Client: The target is a DUF465 domain-containing protein from unclassified Acidobacteriota: MDRSLEELKQELIATNEEFSRLAKEHSEHKRRLEELYQHPHLSTANRVEEVNLKKRKLYLKDQMERILQKHKKEMVA

The starting binder is this antibody Fv: VH: QVQLQQPGTELVNPGASLKMSCKTSGYTFTFWTMHWVKQTPGQGLEWIGAINLEEDEISYSQKFKGKATLTTDTSSSTAYMQLSSLTSEDSAVYYCARDRDTGMDYWGQGTSVTVSS VL: QIVLTQSPSSLAVSVGEKVTLSCKSSQSLNKNGRTLSDLAWYQQKSGRSPKLLLHWVFMRASGVPDRFTGSGSGTDFTLTISSVKAEDLAVYYCQQSNDDLYTFGGGTKLEIK

This is the structural model for those sequences.
């Protein structure tokens, strides 16, 4: 297990307001997806909701990745 | 720019083991899933297995359990696959491919493995 | 294990024609609470790595032209090329990823007359 990357993630959650907000929102969207899966109702509305939740979750993770990459480069410099 | 770099060709003896690499750059290695896929000449694509680095989970196709072993070195952003007890049936092209939960969007160029008889 | 059956195994068409490729799953890909199937399509040209075309049935990957569209649910899925170009000569594969176990279809070879 690479502890340096995990340590940076935990530090950013504690110290970086943007990263902390993104992590909370990502977890919330993951939870909402899990709830949708537990109460399935095949409809156009549910399919649209599932697509939108998956898109937003991915976007949030992409933003977290950008912040991590920026701070990892700054640590090496 | 996302890159997955694989050695082009491996020539190995029957009965040996081969550990091949997939060196990644241009993205956060530990955020996404890495897949390994076999393609025999003139045949289709076969999924071997995957390692989900974020969830620390490894899965294998039933056919490849005991044949393939997937590992990583996160400090070098490199994924590895080891094939054991090689036979001529293992001669194929082997791909690594990154998956961002939207399908395998970046593929290595493939390693062509030839098991000499 | 979920088996994906693609048809036809091969076909030849003229430039400008509409092509529909079939992928049928041995089990519904809407199981376990899913309303959206984790089904993808790949294009592979001779001597090259596969290229992702579509994911989540109908979502085009970056840079994929509008002529490629996907549809389907349950066990029946299609890839449609609305107006084939010469550059579309390739083998097309569908792939499912239900329950973190992945399988590919056998492929459909598209040839240009």
């Amino acid at each position: 297990m690479d502890r340096s990357l995990e340590e940076l993630k935990q530090e950013l959650i504690a110290t970086n307001e943007e990263f902390s907000r993104l992590a909370k929102e990502h977890s919330e969207h993951k939870r909402r997806l899990e709830e949708l899966y537990q109460h399935p109702h095949l409809s156009t509305a549910n399919r649209v909701e599932e697509v939108n939740l998956k898109k937003r979750k991915l976007y949030l993770k992409d933003q977290m990745e950008r912040i991590l990459q920026k701070h990892k480069k700054e640590m090496v410099a | 720019q996302v890159q997955l770099q694989q050695p082009g060709t491996e020539l190995v003896n029957p009965g040996a083991s081969l550990k091949m690499s997939c060196k990644t750059s241009g993205y956060t290695f530990t955020f996404w899933t890495m897949h390994w896929v076999k393609q025999t000449p003139g045949q289709g694509l076969e999924w071997i297995g995957a390692i989900n680095l974020e969830e620390d989970e490894i899965s294998y196709s039933q056919k490849f359990k005991g044949k393939a072993t997937l590992t990583t070195d996160t400090s070098s952003s490199t994924a590895y696959m080891q094939l054991s007890s090689l036979t001529s049936e293992d001669s194929a092209v082997y791909y690594c491919a990154r998956d961002r939960d939207t399908g395998m969007d970046y593929w290595g160029q493939g390693t062509s493995v030839t098991v000499s008889s | 294990q979920i088996v994906l059956t693609q048809s036809p195994s091969s076909l030849a068409v003229s430039v400008g024609e509409k092509v529909t490729l079939s992928c049928k799953s041995s089990q519904s890909l809407n199981k376990n609470g899913r309303t959206l199937s984790d089904l993808a399509w790949y294009q592979q040209k001779s001597g090259r790595s596969p290229k992702l075309l579509l994911h989540w049935v109908f979502m085009r990957a970056s840079g994929v032209p509008d002529r490629f569209t996907g549809s389907g649910s349950g066990t029946d899925f299609t890839l449609t090329i609305s107006s084939v170009k010469a550059e579309d000569l390739a083998v097309y594969y569908c792939q499912q990823s239900n329950d973190d176990l992945y399988t590919f279809g056998g492929g459909t070879k598209l040839e240009i007359k």

Where do they meet?

Consultant: Along a helical, highly charged surface. Every structure here is modelled, and every verdict on binding is a prediction drawn from it, not a measurement. Numbering is sequential along each chain; binder residues carry HC or LC for heavy or light chain, and unprefixed residues are the target's. The HC loops sit around Leu58, Lys61, Asp62 and Glu65, while the LC loops cover Tyr37 and the stretch from Arg47 to Lys55.

Client: The first candidate has HC Asp101 to Gly, HC Asp105 to Ala and LC Thr35 to Ala. Neither aspartate has a steady contact; the threonine rests against Leu42 and Arg47 and hydrogen-bonds to Glu50. Is it expected to be a stronger binder than the start?

Consultant: Yes, it is predicted stronger and becomes the working design. LC Ala35 keeps Arg47 and the backbone bond to Glu50, while HC Phe31 gains Leu5 and HC Trp32 gains Glu65. The threonine hydroxyl seems dispensable, but no single mutation can take the credit.

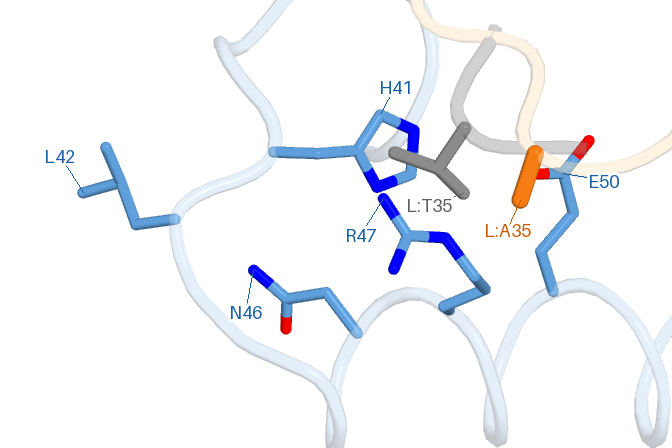
LC Thr35 to Ala near Leu42, Arg47 and Glu50, with the old side chain gray, the new orange and target residues blue. Throughout, dashed lines are the polar contacts of just the one model drawn; a bond that most other predictions lack is treated as absent in the text.

Client: Is it predicted to bind better with HC Phe31 to Leu, HC Thr102 to His, LC Gly33 to Leu and LC Leu36 to Lys? The phenylalanine contacts Leu5, Lys9, Lys61, Glu65 and Leu68. The threonine grazes Leu58, the glycine grazes Tyr37, and the leucine meets Val51.

Consultant: No, the prediction is far worse, with no reliable bound arrangement. Losing nonpolar packing on both chains may be responsible.

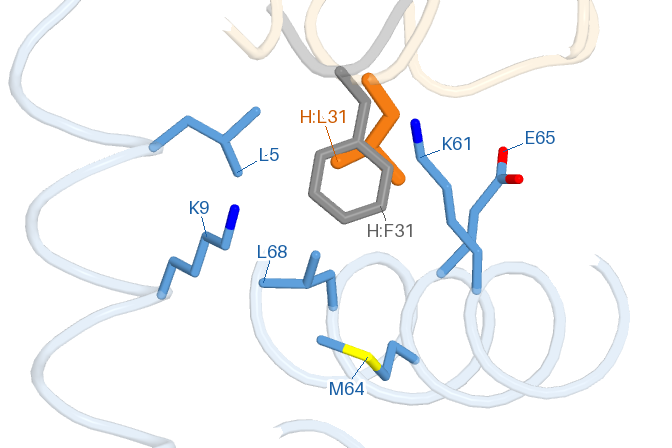
HC Phe31 to Leu among Leu5, Lys61, Glu65 and Leu68.

Client: HC Glu55 pairs with Lys30 in the starting model but has no stable partner in the working design. Could HC Glu55 to Met cost some of the modelled grip?

Consultant: No, the predicted grip stays about as before. Methionine finds no partner either, suggesting the charge matters little here. The glutamate stays.

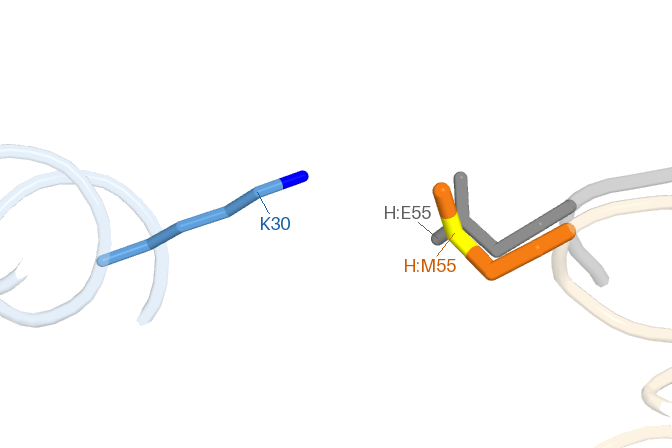
HC Glu55 to Met near Lys30.

Client: With HC Phe31 to Ile and LC Arg34 to Phe, should we expect improvement? The former fills the patch around Leu5 and Leu68; the latter leans on Tyr37, near the like-charged Lys54.

Consultant: No, expect a steep decline. The complex cannot be placed with confidence, so contacts offer no explanation. Any relief from charge repulsion appears outweighed.

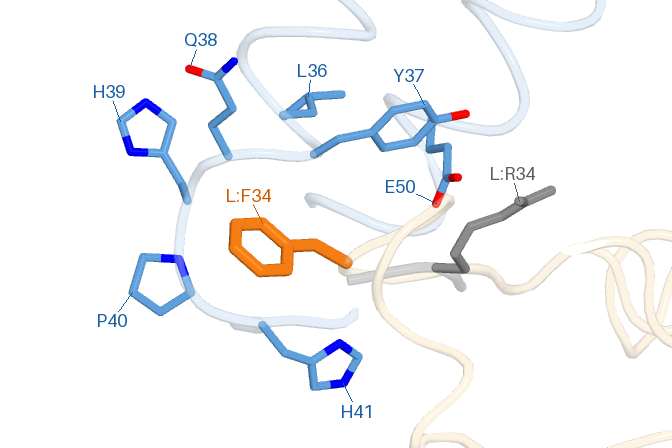
LC Arg34 to Phe near Tyr37, His39 and Glu50.

Client: Next come HC Tyr27 to Phe, HC Thr102 to Leu, LC Arg34 to His and LC Asp38 to Leu. The tyrosine brushes Glu65 and Gln69, the threonine brushes Leu58, the arginine meets Tyr37, and the aspartate forms a salt bridge with Lys54. Do they cost us anything?

Consultant: Yes, much predicted binding is lost, and no trustworthy pose emerges. Depriving Lys54 of its acidic partner is one plausible cause among several.

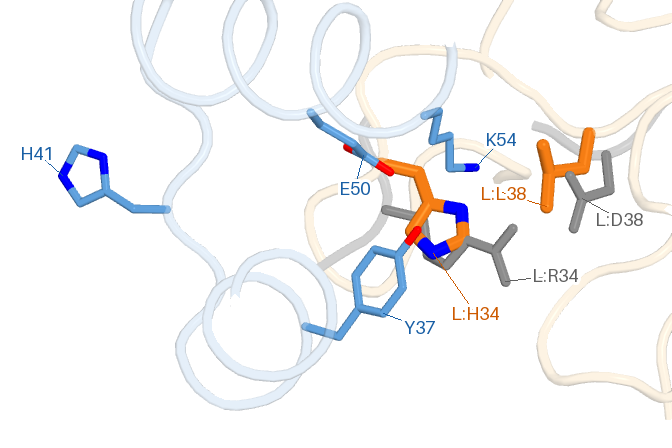
LC Arg34 to His and LC Asp38 to Leu near Tyr37, Glu50 and Lys54.

Client: Is the candidate with HC Arg100 to Ser, LC Ala61 to Tyr and LC Leu101 to Pro computed to be stronger? Only the arginine has steady contacts, lying against Leu58 and pairing with Asp62.

Consultant: No, it is predicted weaker. Serine only skims Leu58 and cannot supply the salt bridge. That is the likely cost, since both new LC residues remain out of steady contact.

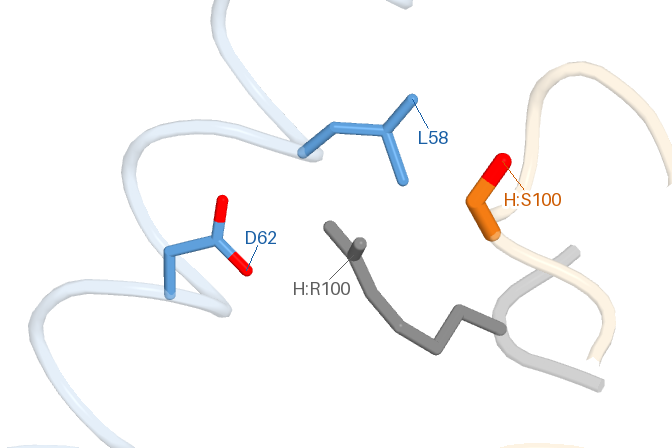
HC Arg100 to Ser beside Leu58 and Asp62.

Client: Is predicted binding better with HC Phe31 to Asp, LC Arg34 to Tyr and LC Leu36 to Ser? These currently touch the Leu5 and Leu68 patch, Tyr37 and Val51, respectively.

Consultant: No, it is computed to be far worse, without a dependable pose. A charge and a small polar group are probably poor replacements for side chains covering nonpolar surface.

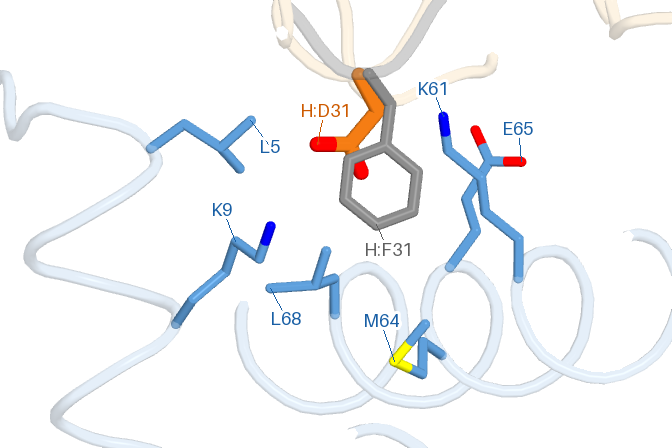
HC Phe31 to Asp, laid onto the earlier design's pose, near Leu5, Lys61, Glu65 and Leu68.

Client: Could HC Tyr27 to Phe with HC Phe31 to Leu cost some predicted grip? The tyrosine skims Glu65 and Gln69, while the phenylalanine spans Leu5, Lys9, Lys61, Glu65 and Leu68.

Consultant: Yes, the modelled grip loosens. HC Leu31 keeps only Glu65, HC Trp32 loses Leu58 and Lys61, and HC Glu54 loses its bridge to Lys9, though LC Arg34 gains one to Glu50. Leucine may be too small to replace the ring.

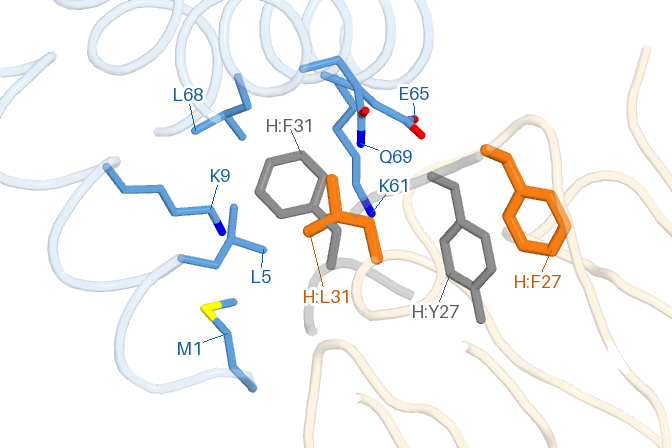
HC Phe31 to Leu and HC Tyr27 to Phe near Leu5, Lys61, Glu65 and Gln69.

Client: Should we expect improvement from HC Thr102 to Ile with LC Ala61 to Tyr? The threonine just reaches Leu58, and the alanine has no steady contact.

Consultant: Yes, improvement is expected, and both join the working design. HC Ile102 settles against Leu58 as HC Trp32 and HC Arg100 give up that contact. Replacing a hydroxyl with hydrocarbon plausibly suits a leucine neighbour. LC Tyr61 finds no partner, though its effect isn't isolated.

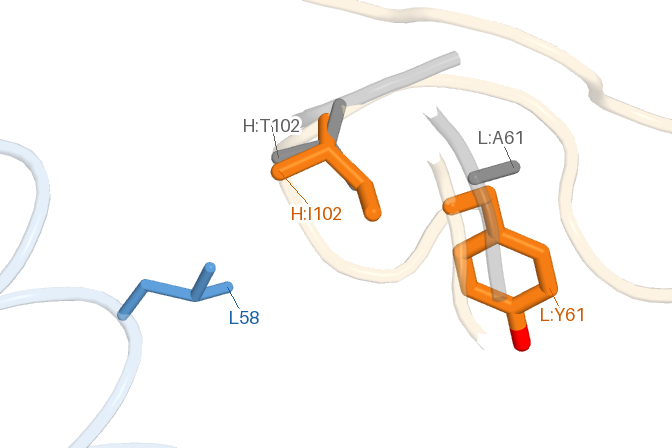
HC Thr102 to Ile and LC Ala61 to Tyr, shown with Leu58.

Client: Do HC Phe31 to Leu and LC Leu101 to Thr cost us anything? The ring now touches Leu5, Lys61, Met64, Glu65 and Leu68; the LC leucine touches nothing consistently.

Consultant: Yes, predicted binding falls. HC Leu31 retains Leu5, Lys61 and Glu65 but misses Met64 and Leu68, and LC Thr101 makes no steady contact. Again, the ring's broad reach seems to matter.

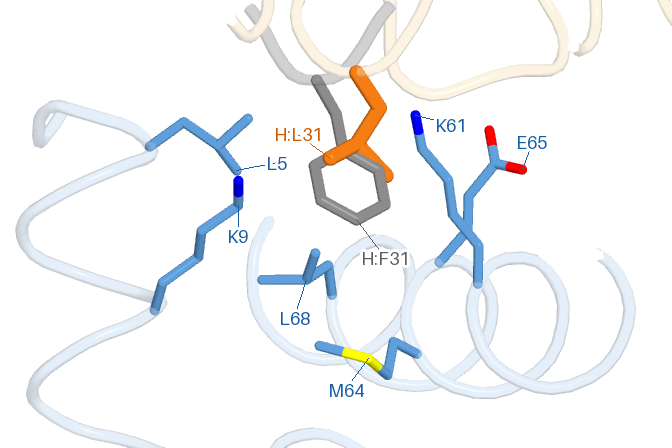
HC Phe31 to Leu near Leu5, Met64 and Leu68.

Client: HC Tyr27 only brushes Glu65 and Gln69. Is the HC Tyr27 to Arg candidate expected to be stronger than the working design?

Consultant: No, it is predicted far weaker, despite new salt bridges to Asp62 and Glu65. HC Thr28 loses its backbone bond to Glu65 and bonds differently to Gln69, and HC Phe31 loses Leu5. The tyrosine may support the loop's shape, which added charge pairs cannot make up for.

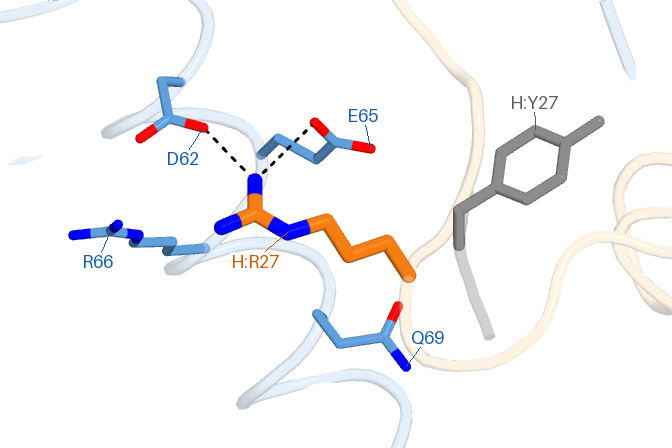
HC Tyr27 to Arg near Asp62, Glu65 and Gln69.

Client: HC Thr30 rests against Leu5. Is the antibody predicted to bind better with HC Thr30 to Ala?

Consultant: Yes, better in the prediction, so it is carried forward. Alanine touches Asp2 as well as Leu5, HC Thr74 also reaches Asp2, and HC Asp56 hydrogen-bonds to the Met1 backbone. A smaller side chain may let the target's N-terminus approach.

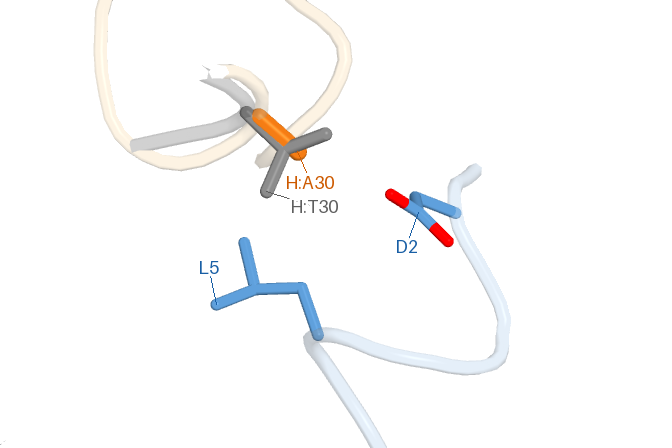
HC Thr30 to Ala beside Asp2 and Leu5.

Client: Could HC Tyr27 to Phe, HC Ala30 to Ile and HC Asp56 to Val cost some of the computed grip? The tyrosine grazes Glu65, Gln69 and Lys72, the alanine meets Asp2 and Leu5, and the aspartate holds Met1.

Consultant: Yes, the predicted grip loosens greatly. HC Ile30 trades Asp2 for Glu6, and HC Val56 lets go of Met1. HC Phe31 loses Leu5 and HC Glu54 loses Lys9. Bulk at HC position 30 might displace that helix, but the mutations can't be separated.

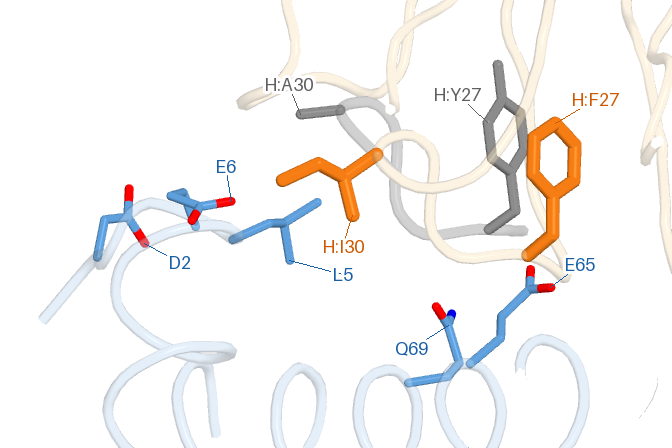
HC Ala30 to Ile and HC Tyr27 to Phe near Asp2, Leu5, Glu6 and Glu65.

Client: HC Glu54 forms salt bridges with Lys9 and Lys61, and HC Arg100 with Asp62. With HC Glu54 to Met and HC Arg100 to His, should we expect improvement?

Consultant: No, expect a large decline. Methionine lies against Leu5, while histidine touches Leu58 and hydrogen-bonds to Asp62. These apparently cannot replace the charge pairs.

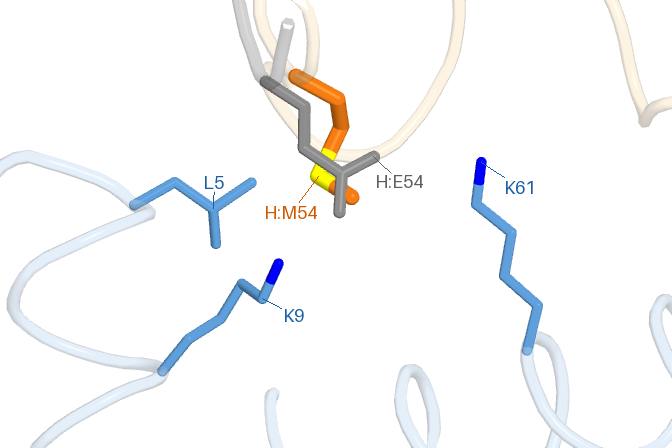
HC Glu54 to Met near Leu5, Lys9 and Lys61.

Client: Does HC Glu54 to Ile alone, at that site between Lys9 and Lys61, cost us anything?

Consultant: Yes, predicted binding drops sharply, leaving no credible pose. This isolates the position: the lysines probably need an acidic partner, which a branched hydrocarbon cannot be.

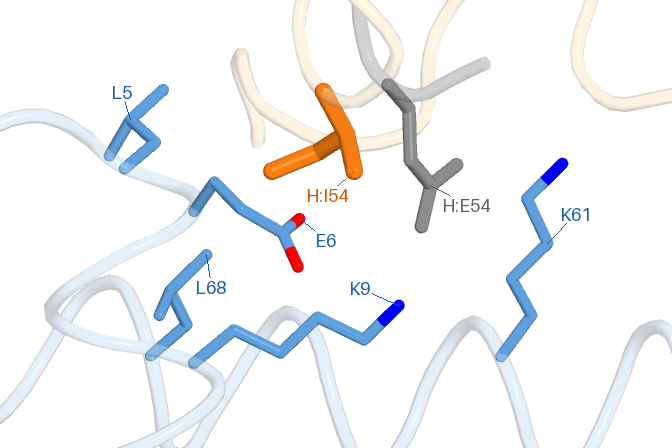
HC Glu54 to Ile near Leu5, Glu6, Lys9 and Lys61.

Client: Another candidate has LC Ser37 to Ala, LC Val57 to Ala, LC Phe58 to Ser and LC Leu101 to Pro. None steadily touches the target in the working design. Is it expected to be stronger?

Consultant: Yes, it is predicted stronger, and all four are kept. The new residues make no steady contact either. LC Trp56 gains Leu58, while HC Ala30 loses Asp2 and HC Asp56 loses Met1. The loops may settle differently, but the contacts don't clearly explain the gain.

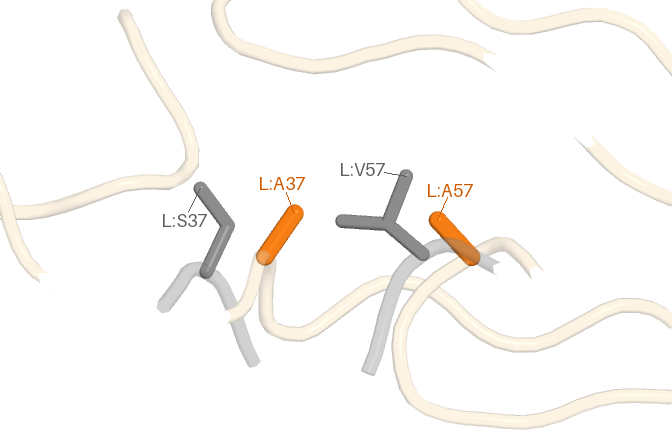
LC Ser37 to Ala and LC Val57 to Ala, with no target residue close enough to draw.

Client: Is modelled binding better with HC Glu54 to Gln, HC Ile102 to Phe and LC Leu36 to Pro? The glutamate touches Leu5 and bridges Lys9 and Lys61, the isoleucine meets Leu58, and the leucine meets Val51 and Lys54.

Consultant: No, it is predicted far worse. HC Gln54 manages only a hydrogen bond to Lys61. The other two keep their partners, though LC Trp56 loses Leu58. Since glutamine resembles glutamate in shape, the missing charge is the leading suspect.

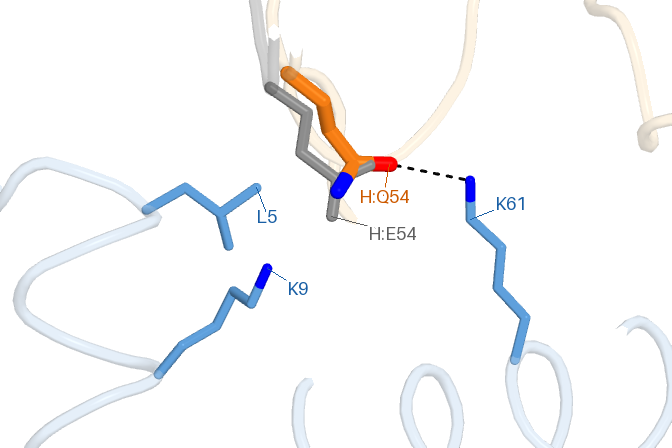
HC Glu54 to Gln near Leu5, Lys9 and Lys61.

Client: LC Asn32 lightly touches His39 and Pro40. Could LC Asn32 to Gly cost some predicted grip?

Consultant: No, the modelled grip is essentially unchanged. Glycine still brushes Pro40, so this peripheral side chain seems to add little. The asparagine stays.

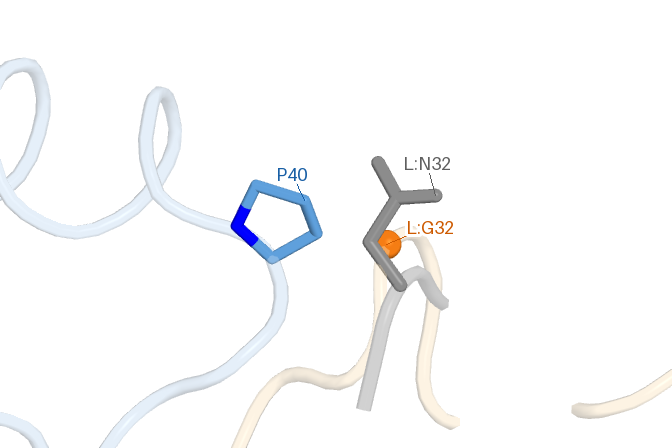
LC Asn32 to Gly beside Pro40.

Client: Which design comes out best overall?

Consultant: The current working design, predicted to bind far better than the start. It carries HC Ala30, HC Gly101, HC Ile102 and HC Ala105, with LC Ala35, LC Ala37, LC Ala57, LC Ser58, LC Tyr61 and LC Pro101.

Its sequence is: VH: QVQLQQPGTELVNPGASLKMSCKTSGYTFAFWTMHWVKQTPGQGLEWIGAINLEEDEISYSQKFKGKATLTTDTSSSTAYMQLSSLTSEDSAVYYCARDRGIGMAYWGQGTSVTVSS VL: QIVLTQSPSSLAVSVGEKVTLSCKSSQSLNKNGRALADLAWYQQKSGRSPKLLLHWASMRYSGVPDRFTGSGSGTDFTLTISSVKAEDLAVYYCQQSNDDPYTFGGGTKLEIK

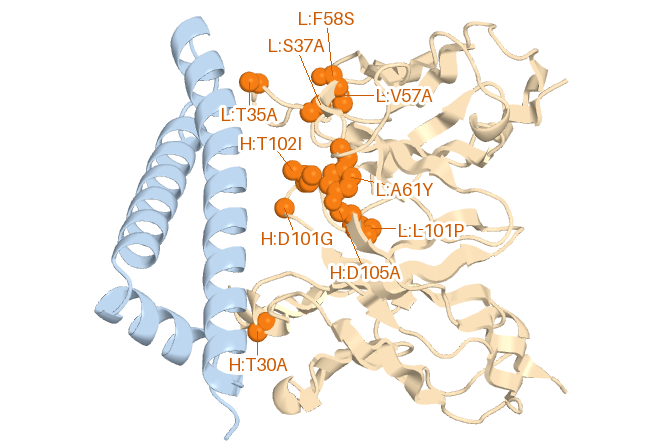
The final complex, with the target pale blue, the binder pale orange and side chains that differ from the start as orange spheres.

Client: What does this target want from a binder?

Consultant: The predictions favor matched charges beside nonpolar packing. The clearest preferences are acidic HC Glu54 between Lys9 and Lys61, and aromatic HC Phe31 across Leu5, Met64 and Leu68, with HC Tyr27 and a small HC Ala30 nearby. Combined mutations also point to basic HC Arg100 opposite Asp62 and aliphatic HC Ile102 on Leu58.

In the final model, HC Thr28 and HC Trp32 hydrogen-bond to Glu65, LC Arg34 rests on Tyr37, and LC Ala35 has a backbone bond to Glu50. Hydrophobic LC Leu36, LC Trp56 and LC Met59 cover the helix from Val51 to Leu58.

The predictions argue against neutralizing HC Glu54, replacing the HC Phe31 ring with a smaller side chain, or adding salt bridges that disturb the loop's existing contacts, as HC Arg27 appears to do.